User: The target is a PfkB family carbohydrate kinase from Propionibacterium: MSGARAGRVVSLESIIVDLGIDVPNLPPAGGDVIASGSRARVGGGFNLVAAAARQGTPTVHAGRIGSGPHGRLIADALAGEGVTVAGPVDTCEDSGFCIAFRAPGVEPTYVTVPGAESMLRPADLAGIRPGAGDVLCVSGYDLMYEISGSTITGWLGECGAAPLVVLDPGPLVLDIPVAALRALTGVLDVLTLSAREAVLVAGAGPPDEQLHRTVRRRLGLRDGTVLVVRAGAAGCTSTRGGSEEPVTTPGRAVEAVDVTGAGDTHTGVLAARLAEGAALDDALAAANAAAALSVTRRGPATAPRRDETEQWGLT

The starting design is a 66-residue minibinder: MSLIELILKVAEEHKENPYAAAILEIAEEQQRKNGGKLSRKILRRIYRLMEKLPSKVQMEFDKIFT

Here is the predicted structure of the unmutated complex.
């Protein structure tokens, strides 16, 4: 009799194109500036699914992908990582994008143009059918879309208890509609956020012994939902209930080259190991190791492969 | 040390960087105007500026939260 079949990571986290534009200043109304540089990359939930796939775990992107140049860029990137795309491509709309204007010493300015990914419908998810061993990943950005957010919360409520549900609320944690978060509380198995985001939820002041308790209370997390607070080189802390003292899973100090995507790497590897049936503490240790390794690398999508992650953990 | 004092310390150490200088200016203004209270809106602004710092400096700021 074989053991339980390893499951898959099913990510509902939308994928868009990020267009970074470096400017000397934002132009005033009617003005004009010449950028010093620009770049395009696949953003959003791409880093998570790449991280999970590189661990060798079957990985599915369940979000909606457009049919224009942005959608083609996204589809090609997913294929290059061996990620399965569920459901049909949108024949009428392209995938969305975000323009980031960056000027020295000025708070970045963002313009987001939603596209196909914001219009996920129940029919798009009908063929997935999650079961035991599957790990479903959701971001806070997706819960903010009227159409996709409603579809996602409704679908997760219908999946039953067998799959695990992981939410990464992201930097806009305070902007997630209260109704959407409440719709997830009964099915949410893991909520993972950065220490910065945890402090944002908890309010002003340095992090204290009650950080987990305050974050759990303010987000309405129930006993049985794991709260993970990612703490960079210190690793992470976790609780399974409101009265529990946090458990530390240690990290490893590294010389950071590029911290971009470290949280997505952490969440993707956590999800992959949970889908393989790993105990929570072991999955968190692998996620810490993968995130640490990812920040020592320059470039987009720096998540390590499984063999690299395991070699790092031995040292 | 309070959160704002820790932010001020790291920002001052890197004030030659335009993004760290902007963080310093915001934090000093909050100290003058409301005794150093950092609203969620102000924290969000500071975090966005931190994201533009070199990764090594971002890690120094992250230690404030651990």
């Amino acid at each position: 009799m074989s053991g339980a079949r390893a499951g898959r990571v099913v990510s509902l986290e939308s994928i868009i194109v990020d267009l970074g534009i470096d400017v000397p200043n934002l132009p005033p109304a009617g003005g004009d500036v010449i950028a010093s540089g620009s770049r395009a990359r696949v953003g959003g939930g791409f880093n998570l699914v790449a991280a999970a796939a590189r661990q060798g775990t079957p990985t599915v992107h369940a979000g909606r992908i457009g049919s224009g140049p942005h959608g083609r860029l996204i589809a090609d990137a997913l294929a290059g990582e061996g990620v399965t795309v569920a459901g049909p491509v949108d024949t009428c709309e392209d995938s969305g994008f975000c323009i980031a204007f960056r000027a020295p010493g000025v708070e970045p300015t963002y313009v987001t143009v939603p596209g196909a990914e914001s219009m996920l419908r129940p029919a798009d998810l009908a063929g997935i059918r999650p079961g035991a061993g599957d790990v479903l990943c959701v971001s806070g950005y997706d819960l903010m879309y009227e159409i996709s957010g409603s579809t996602i919360t409704g679908w997760l409520g219908e999946c039953g208890a067998a799959p695990l549900v992981v939410l990464d609320p992201g930097p806009l944690v305070l902007d997630i509609p209260v109704a959407a978060l409440r719709a997830l509380t009964g099915v949410l198995d893991v909520l993972t956020l950065s220490a910065r985001e945890a402090v944002l939820v908890a309010g002003a002041g340095p992090p204290d012994e009650q950080l987990h308790r305050t974050v759990r209370r303010r987000l309405g997390l129930r006993d049985g939902t794991v709260l993970v607070v990612r703490a960079g080189a210190a690793g992470c802390t976790s609780t399974r209930g409101g009265s529990e003292e946090p458990v530390t899973t240690p990290g490893r100090a590294v010389e950071a080259v590029d911290v971009t995507g470290a949280g997505d790497t952490h969440t993707g590897v956590l999800a992959a190991r949970l889908a393989e049936g790993a105990a929570l503490d072991d999955a968190l240790a692998a996620a810490n190791a993968a995130a640490a390794l990812s920040v020592t690398r320059r470039g987009p999508a720096t998540a390590p492969r499984r063999d690299e992650t395991e070699q790092w953990g031995l040292t | 040390m309070s959160l704002i004092e820790l932010i001020l310390k790291v920002a001052e150490e890197h004030k030659e960087n335009p993004y760290a200088a902007a963080i310093l200016e915001i934090a000093e203004e909050q100290q003058r105007k409301n005794g150093g209270k950092l609203s969620r809106k102000i924290l969000r602004r500071i975090y966005r500026l931190m994201e533009k710092l070199p990764s090594k400096v971002q890690m120094e700021f992250d230690k404030i939260f651990t």

Where does it sit on the target?

Model: It spans the target's loop from A103 to P108, a helical patch around R196 and L200, and another loop from A256 to V259. Binder helix 2 meets the first loop, helix 3 runs from the helical patch to that loop, and helix 4 lies against both the patch and the second loop. Residues numbered 100 or higher always belong to the target. All the complexes here are models, and the outcomes are predicted from them rather than measured.

User: Call the best design so far the parent. What does Y19→N do in binder helix 2?

Model: It is computed to be unfavorable. Y19 lies along target A103, P104 and G105 and hydrogen bonds to the A103 backbone. The mutant has no reliable pose, but asparagine may be too short to reach this loop in the same way. The parent stays.

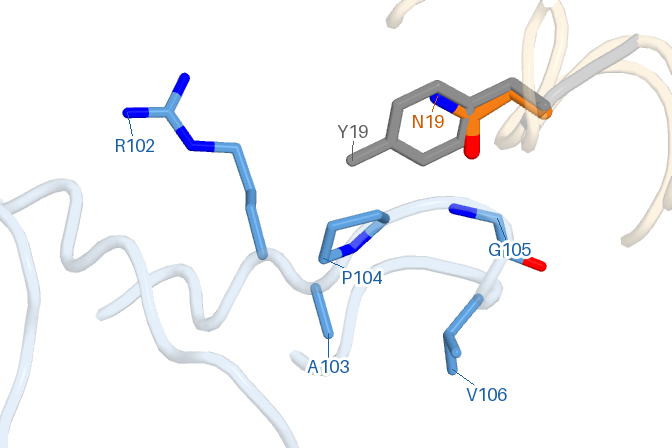
Y19→N laid onto the parent's pose near target R102 to V106, with the old side chain gray, the new one orange and target residues blue. Each close-up shows one of several predicted models, with close polar atoms joined by dashes; the text follows the consensus of the predictions, so the two can differ.

User: What about R45→H in helix 3?

Model: This mutant is less likely to bind, by the model, so R45 is kept. The arginine rests against target E107 and forms a salt bridge with it. Histidine is shorter and mostly neutral, so it probably cannot sustain that pairing, though its placement is uncertain.

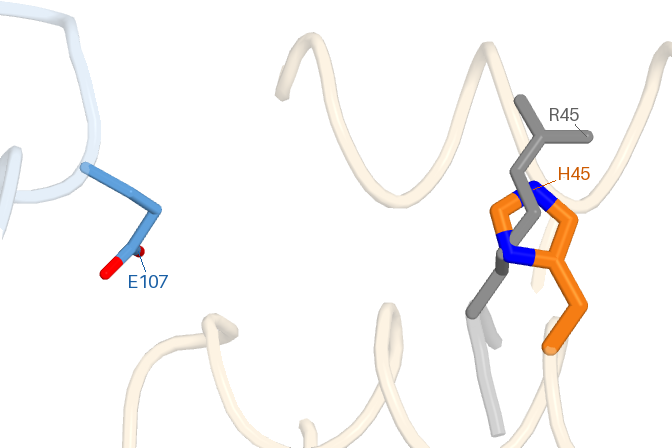
R45→H beside target E107.

User: And L49→P, a turn further along?

Model: It is strongly disfavored by the calculation and is dropped. L49 fits against target V106 and E107, while the mutant yields no dependable complex. Proline removes the leucine's bulk and lacks the backbone NH a helix needs, and either could contribute.

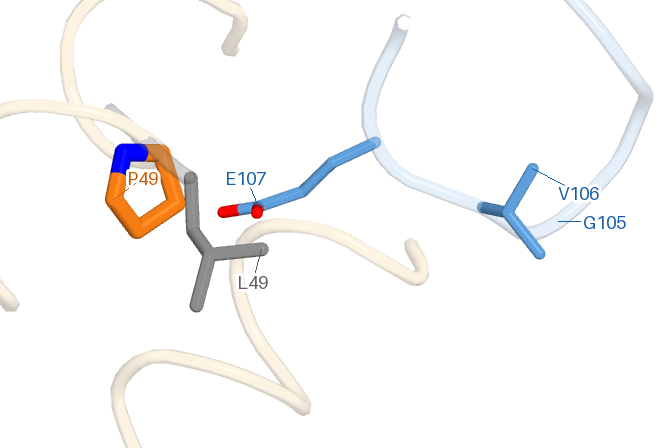
L49→P with target G105, V106 and E107.

User: How does Y19→Q + F65→W compare?

Model: It performs about the same in silico, and neither edit is adopted. Q19 keeps the hydrogen bond to the target's A103 backbone and the contact with P104, but covers less of the loop. In helix 4, W65 retains the phenylalanine's contacts with target A195, R196 and V199 and adds P207. Glutamine may have the reach asparagine lacks, although a loss at one position could also be masking a gain at the other.

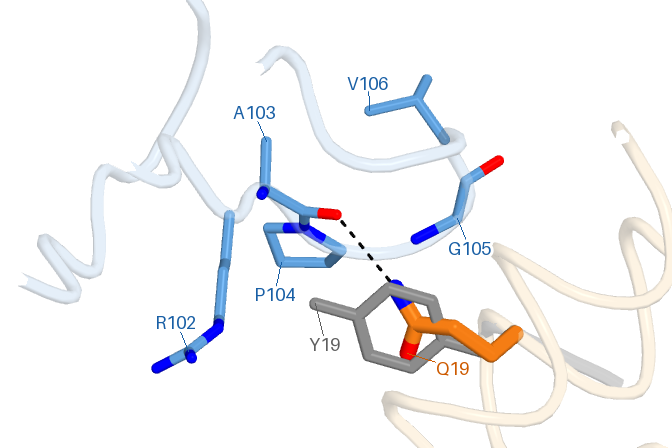
Y19→Q beside target R102 to V106.

User: What happens with R40→S + L53→F?

Model: The pair is predicted to diminish binding, so the parent stands. R40, in helix 3, touches target L174 and L200 and hydrogen bonds to the backbone of L200 and V201, close to the positively charged R218. L53 sits in a binder loop without a consistent target contact. The mutant cannot be placed with confidence, and the effects of the two edits cannot be separated.

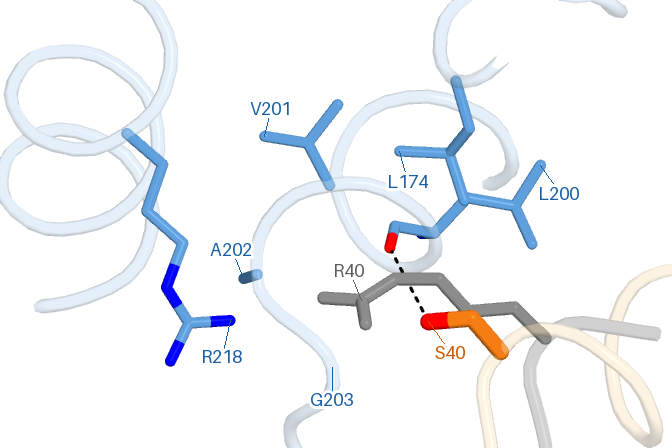
R40→S near target L174, L200, V201 and R218.

User: And R40→A + S55→A?

Model: This mutant outperforms the parent in silico and replaces it. A40 gives up the arginine's hydrogen bonds and only grazes target L174 and L200, but it no longer puts a positive charge near R218. In helix 4, S55 contacts target A256, D258 and V259 and hydrogen bonds to the backbone of V257 and V259, whereas A55 simply nestles against A256 and V257.

Elsewhere, binder R44 and Y47 gain contact with target L200 and R48 with Y110, while M59 loses V259. Less repulsion and alanine's preference for helices may outweigh the lost hydrogen bonds, but neither edit can be credited alone.

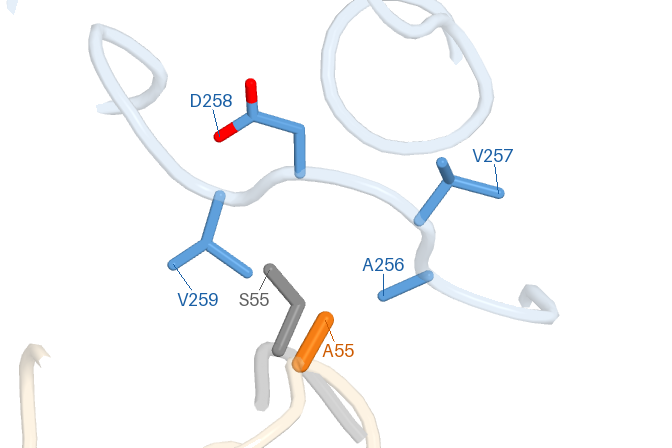
S55→A against target A256 to V259.

User: With those alanines in place, what does Y19→W + Y47→Q do?

Model: It is computed to be highly unfavorable and is not kept. In the parent, Y19 holds the target's A103 to G105 stretch, while Y47 in helix 3 lies across R196 and L200 and hydrogen bonds to the R196 backbone. No trustworthy pose emerges for the mutant. Tryptophan might crowd the loop, or glutamine might be a poor substitute for the ring at 47.

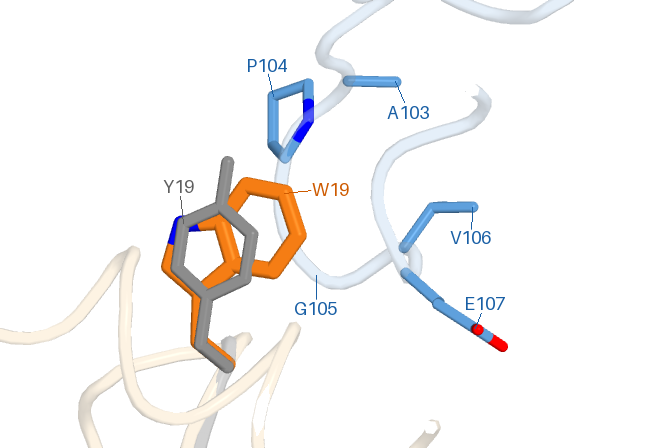
Y19→W laid onto the parent's pose, beside target A103 to E107.

User: What about K52→Y in helix 3?

Model: The calculation favors it, and it becomes the parent. Both side chains lie against target R102 and P108, but lysine brings a positive charge close to the arginine. Tyrosine keeps the packing without the charge, which plausibly explains the gain. In helix 2, Y19 also picks up target R102, and A22 meets G105.

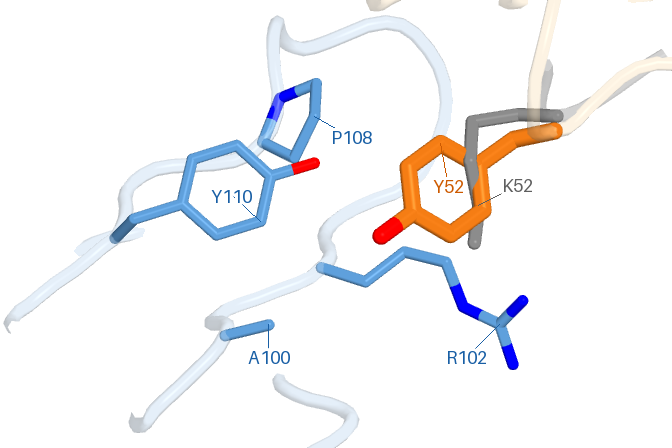
K52→Y with target R102, P108 and Y110.

User: How does E51→P + Q58→N fare?

Model: By the model, it is far less likely to bind, and the parent is unchanged. E51 only brushes target Y110 and R196, and Q58 in helix 4 is just as marginal against R196 and V259. Such light contacts hardly explain the drop, and the mutant's pose is unresolved. A proline disrupting helix 3 is a reasonable suspect, though this pair does not isolate it.

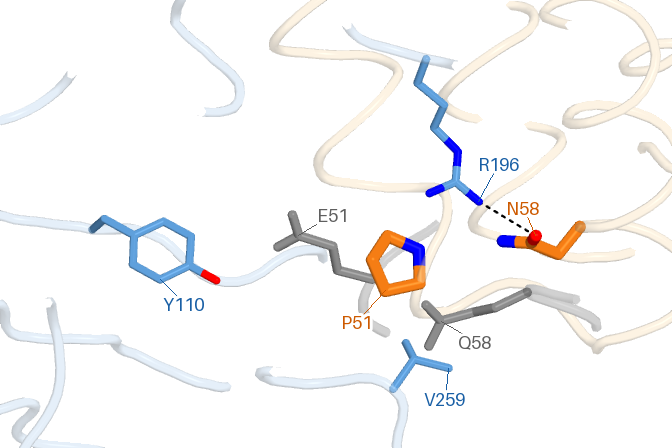
E51→P + Q58→N near target Y110, R196 and V259.

User: And L43→R?

Model: It is predicted to diminish binding sharply, so leucine stays. L43 in helix 3 makes a hydrophobic contact with target L200. The arginine mutant has no convincing placement, perhaps because a long, charged side chain is costly to bury against that leucine.

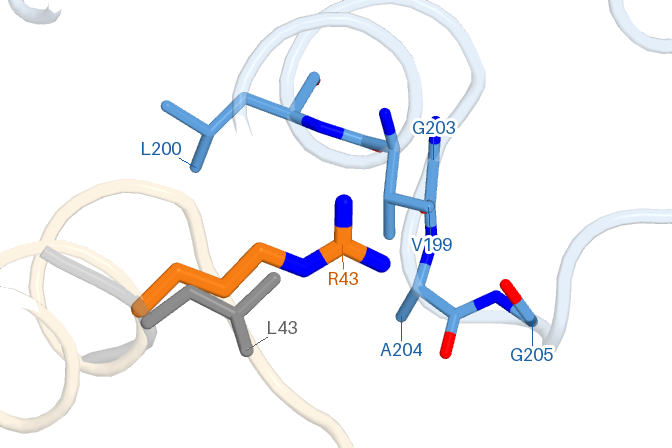
L43→R laid onto the parent's pose, near target V199, L200 and G203 to G205.

User: What does Y47→F do?

Model: It is computed to be roughly neutral, and the parent keeps tyrosine. F47 still covers target R196 and L200 but has no hydroxyl to bond to the R196 backbone. Meanwhile, binder Q58 gains a hydrogen bond to R196, and F65 loses contact with it. The ring seems to matter more than the hydroxyl.

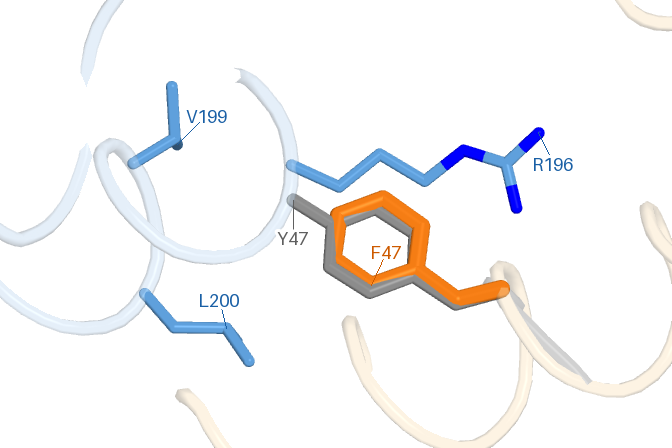
Y47→F against target R196, V199 and L200.

User: What about L49→A?

Model: It underperforms by a wide margin in silico and is set aside. Alanine still touches target E107 but no longer reaches V106. Binder Y19 shifts onto V106 and away from P104 and G105, and E51 gains a hydrogen bond to target Y110. Since alanine suits a helix, the result suggests that leucine's hydrophobic bulk is itself important, which may also account for part of the proline result.

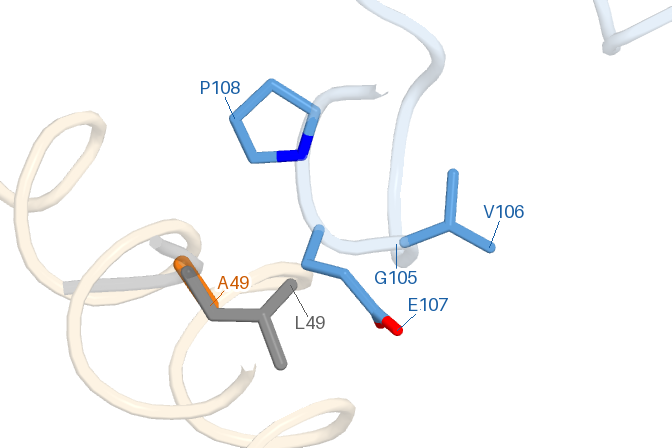
L49→A beside target G105 to P108.

User: And Y47→I?

Model: The calculation strongly disfavors it, so Y47 remains. Tyrosine spans target R196 and L200, whereas the isoleucine mutant settles into no clear pose. With phenylalanine tolerated, the likely requirement is a flat aromatic ring, which a shorter, branched side chain cannot replace just by being hydrophobic. That also fits the pair containing Y47→Q.

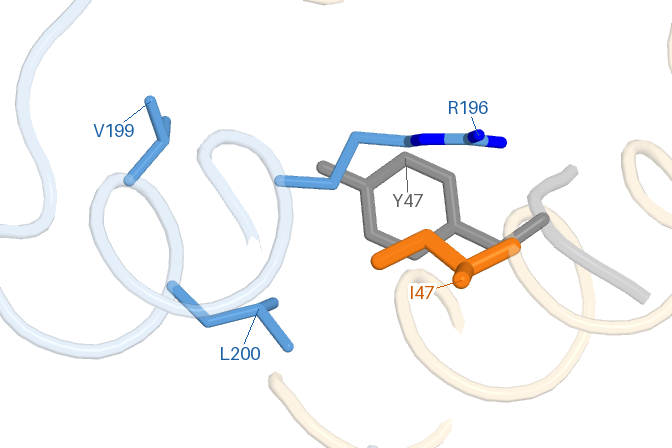
Y47→I near target R196, V199 and L200.

User: How does Y52→M compare?

Model: It is predicted to boost binding and is carried forward. Methionine contacts target R102 and P108 as tyrosine does, while binder Y19 loses its contact with R102. These contacts do not explain the gain. Methionine is also uncharged, and its flexible chain may simply fit the space better.

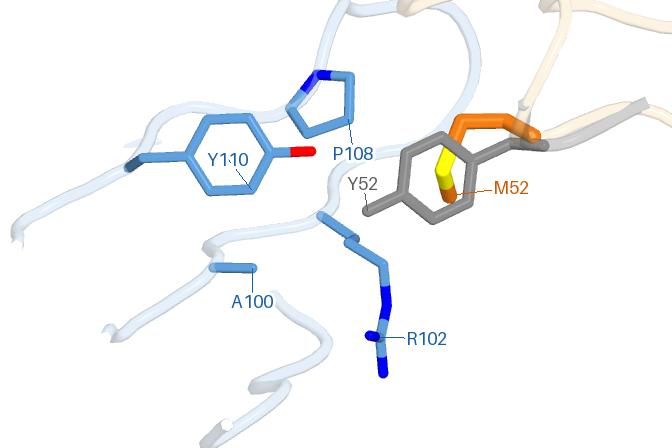
Y52→M with target R102, P108 and Y110.

User: What happens with R45→L?

Model: That mutant is much less likely to bind, by the model, and arginine is retained. Leucine cannot form the salt bridge that R45 makes with target E107, and no reliable complex is predicted. Together with the histidine result, this points to a need for a long, positively charged side chain.

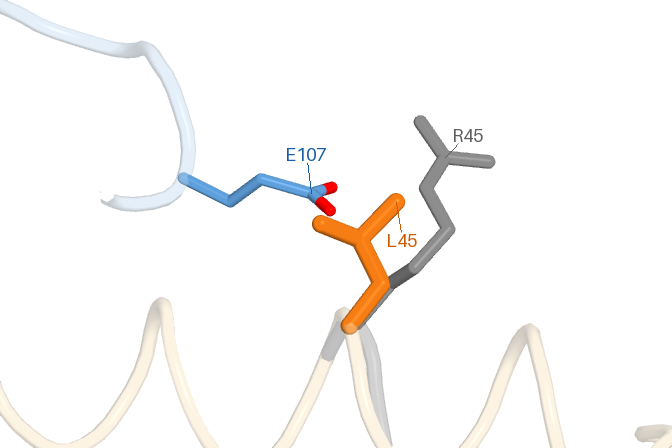
R45→L laid onto the parent's pose, beside target E107.

User: And I64→P in helix 4?

Model: It is computed to be unfavorable and is not adopted. I64 only skims target P207, and proline makes no lasting contact. Binder K56 gains a salt bridge with target E255 and Q58 a backbone hydrogen bond with R196, but L3 loses G205, F65 loses R196 and T66 loses A231. Proline probably distorts the end of the helix and displaces its neighbors.

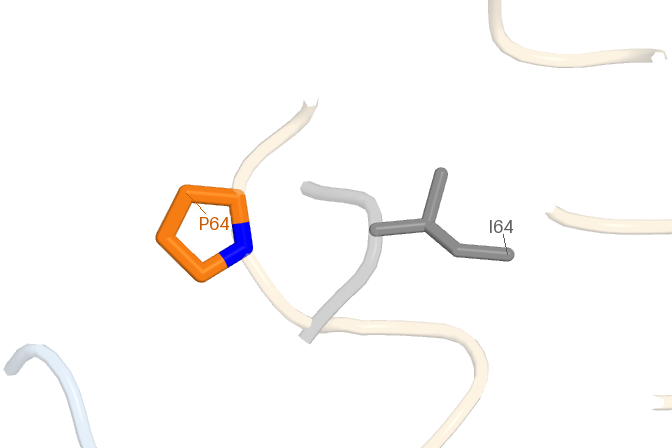
I64→P with the parent laid onto the mutant's pose and no target residue close enough to be drawn.

User: Which design is best overall?

Model: The one carrying R40→A + S55→A + K52→M, which far outperforms the start in silico and has a confidently predicted interface: MSLIELILKVAEEHKENPYAAAILEIAEEQQRKNGGKLSAKILRRIYRLMEMLPAKVQMEFDKIFT

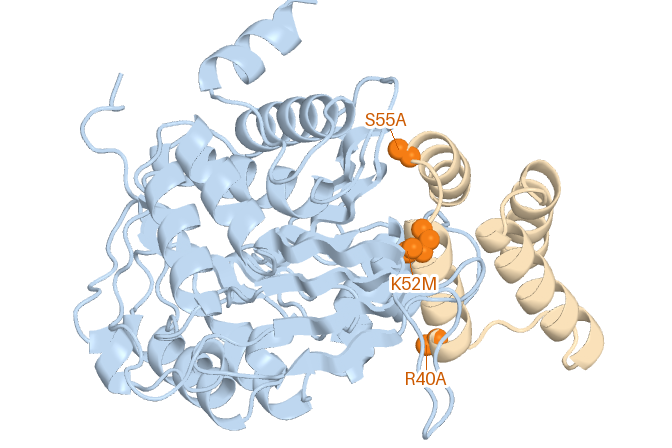
The whole final complex, with the target pale blue, the binder pale orange and side chains that differ from the start as orange spheres.

User: What does this target want from a binder?

Model: The predictions favor an intact helix 3 with a hydrophobic leucine at 43 against target L200, arginine at 45 paired with E107, an aromatic ring at 47 over R196 and L200, and leucine at 49 against V106. Beside target R102, they prefer an uncharged residue at 52, with methionine ahead of tyrosine. Alanines at 40 and 55 are favored as a pair.

Binder position 19 appears to need enough reach to hydrogen bond to the target's A103 backbone. In the modeled helix 4, D62 pairs with target R196 and an aromatic residue at 65 covers A195 and V199, though neither position is varied alone.

The calculations argue against proline in helices 3 and 4, positive charge at 43 or 52, shrinking 49, and giving up the charge at 45 or the ring at 47.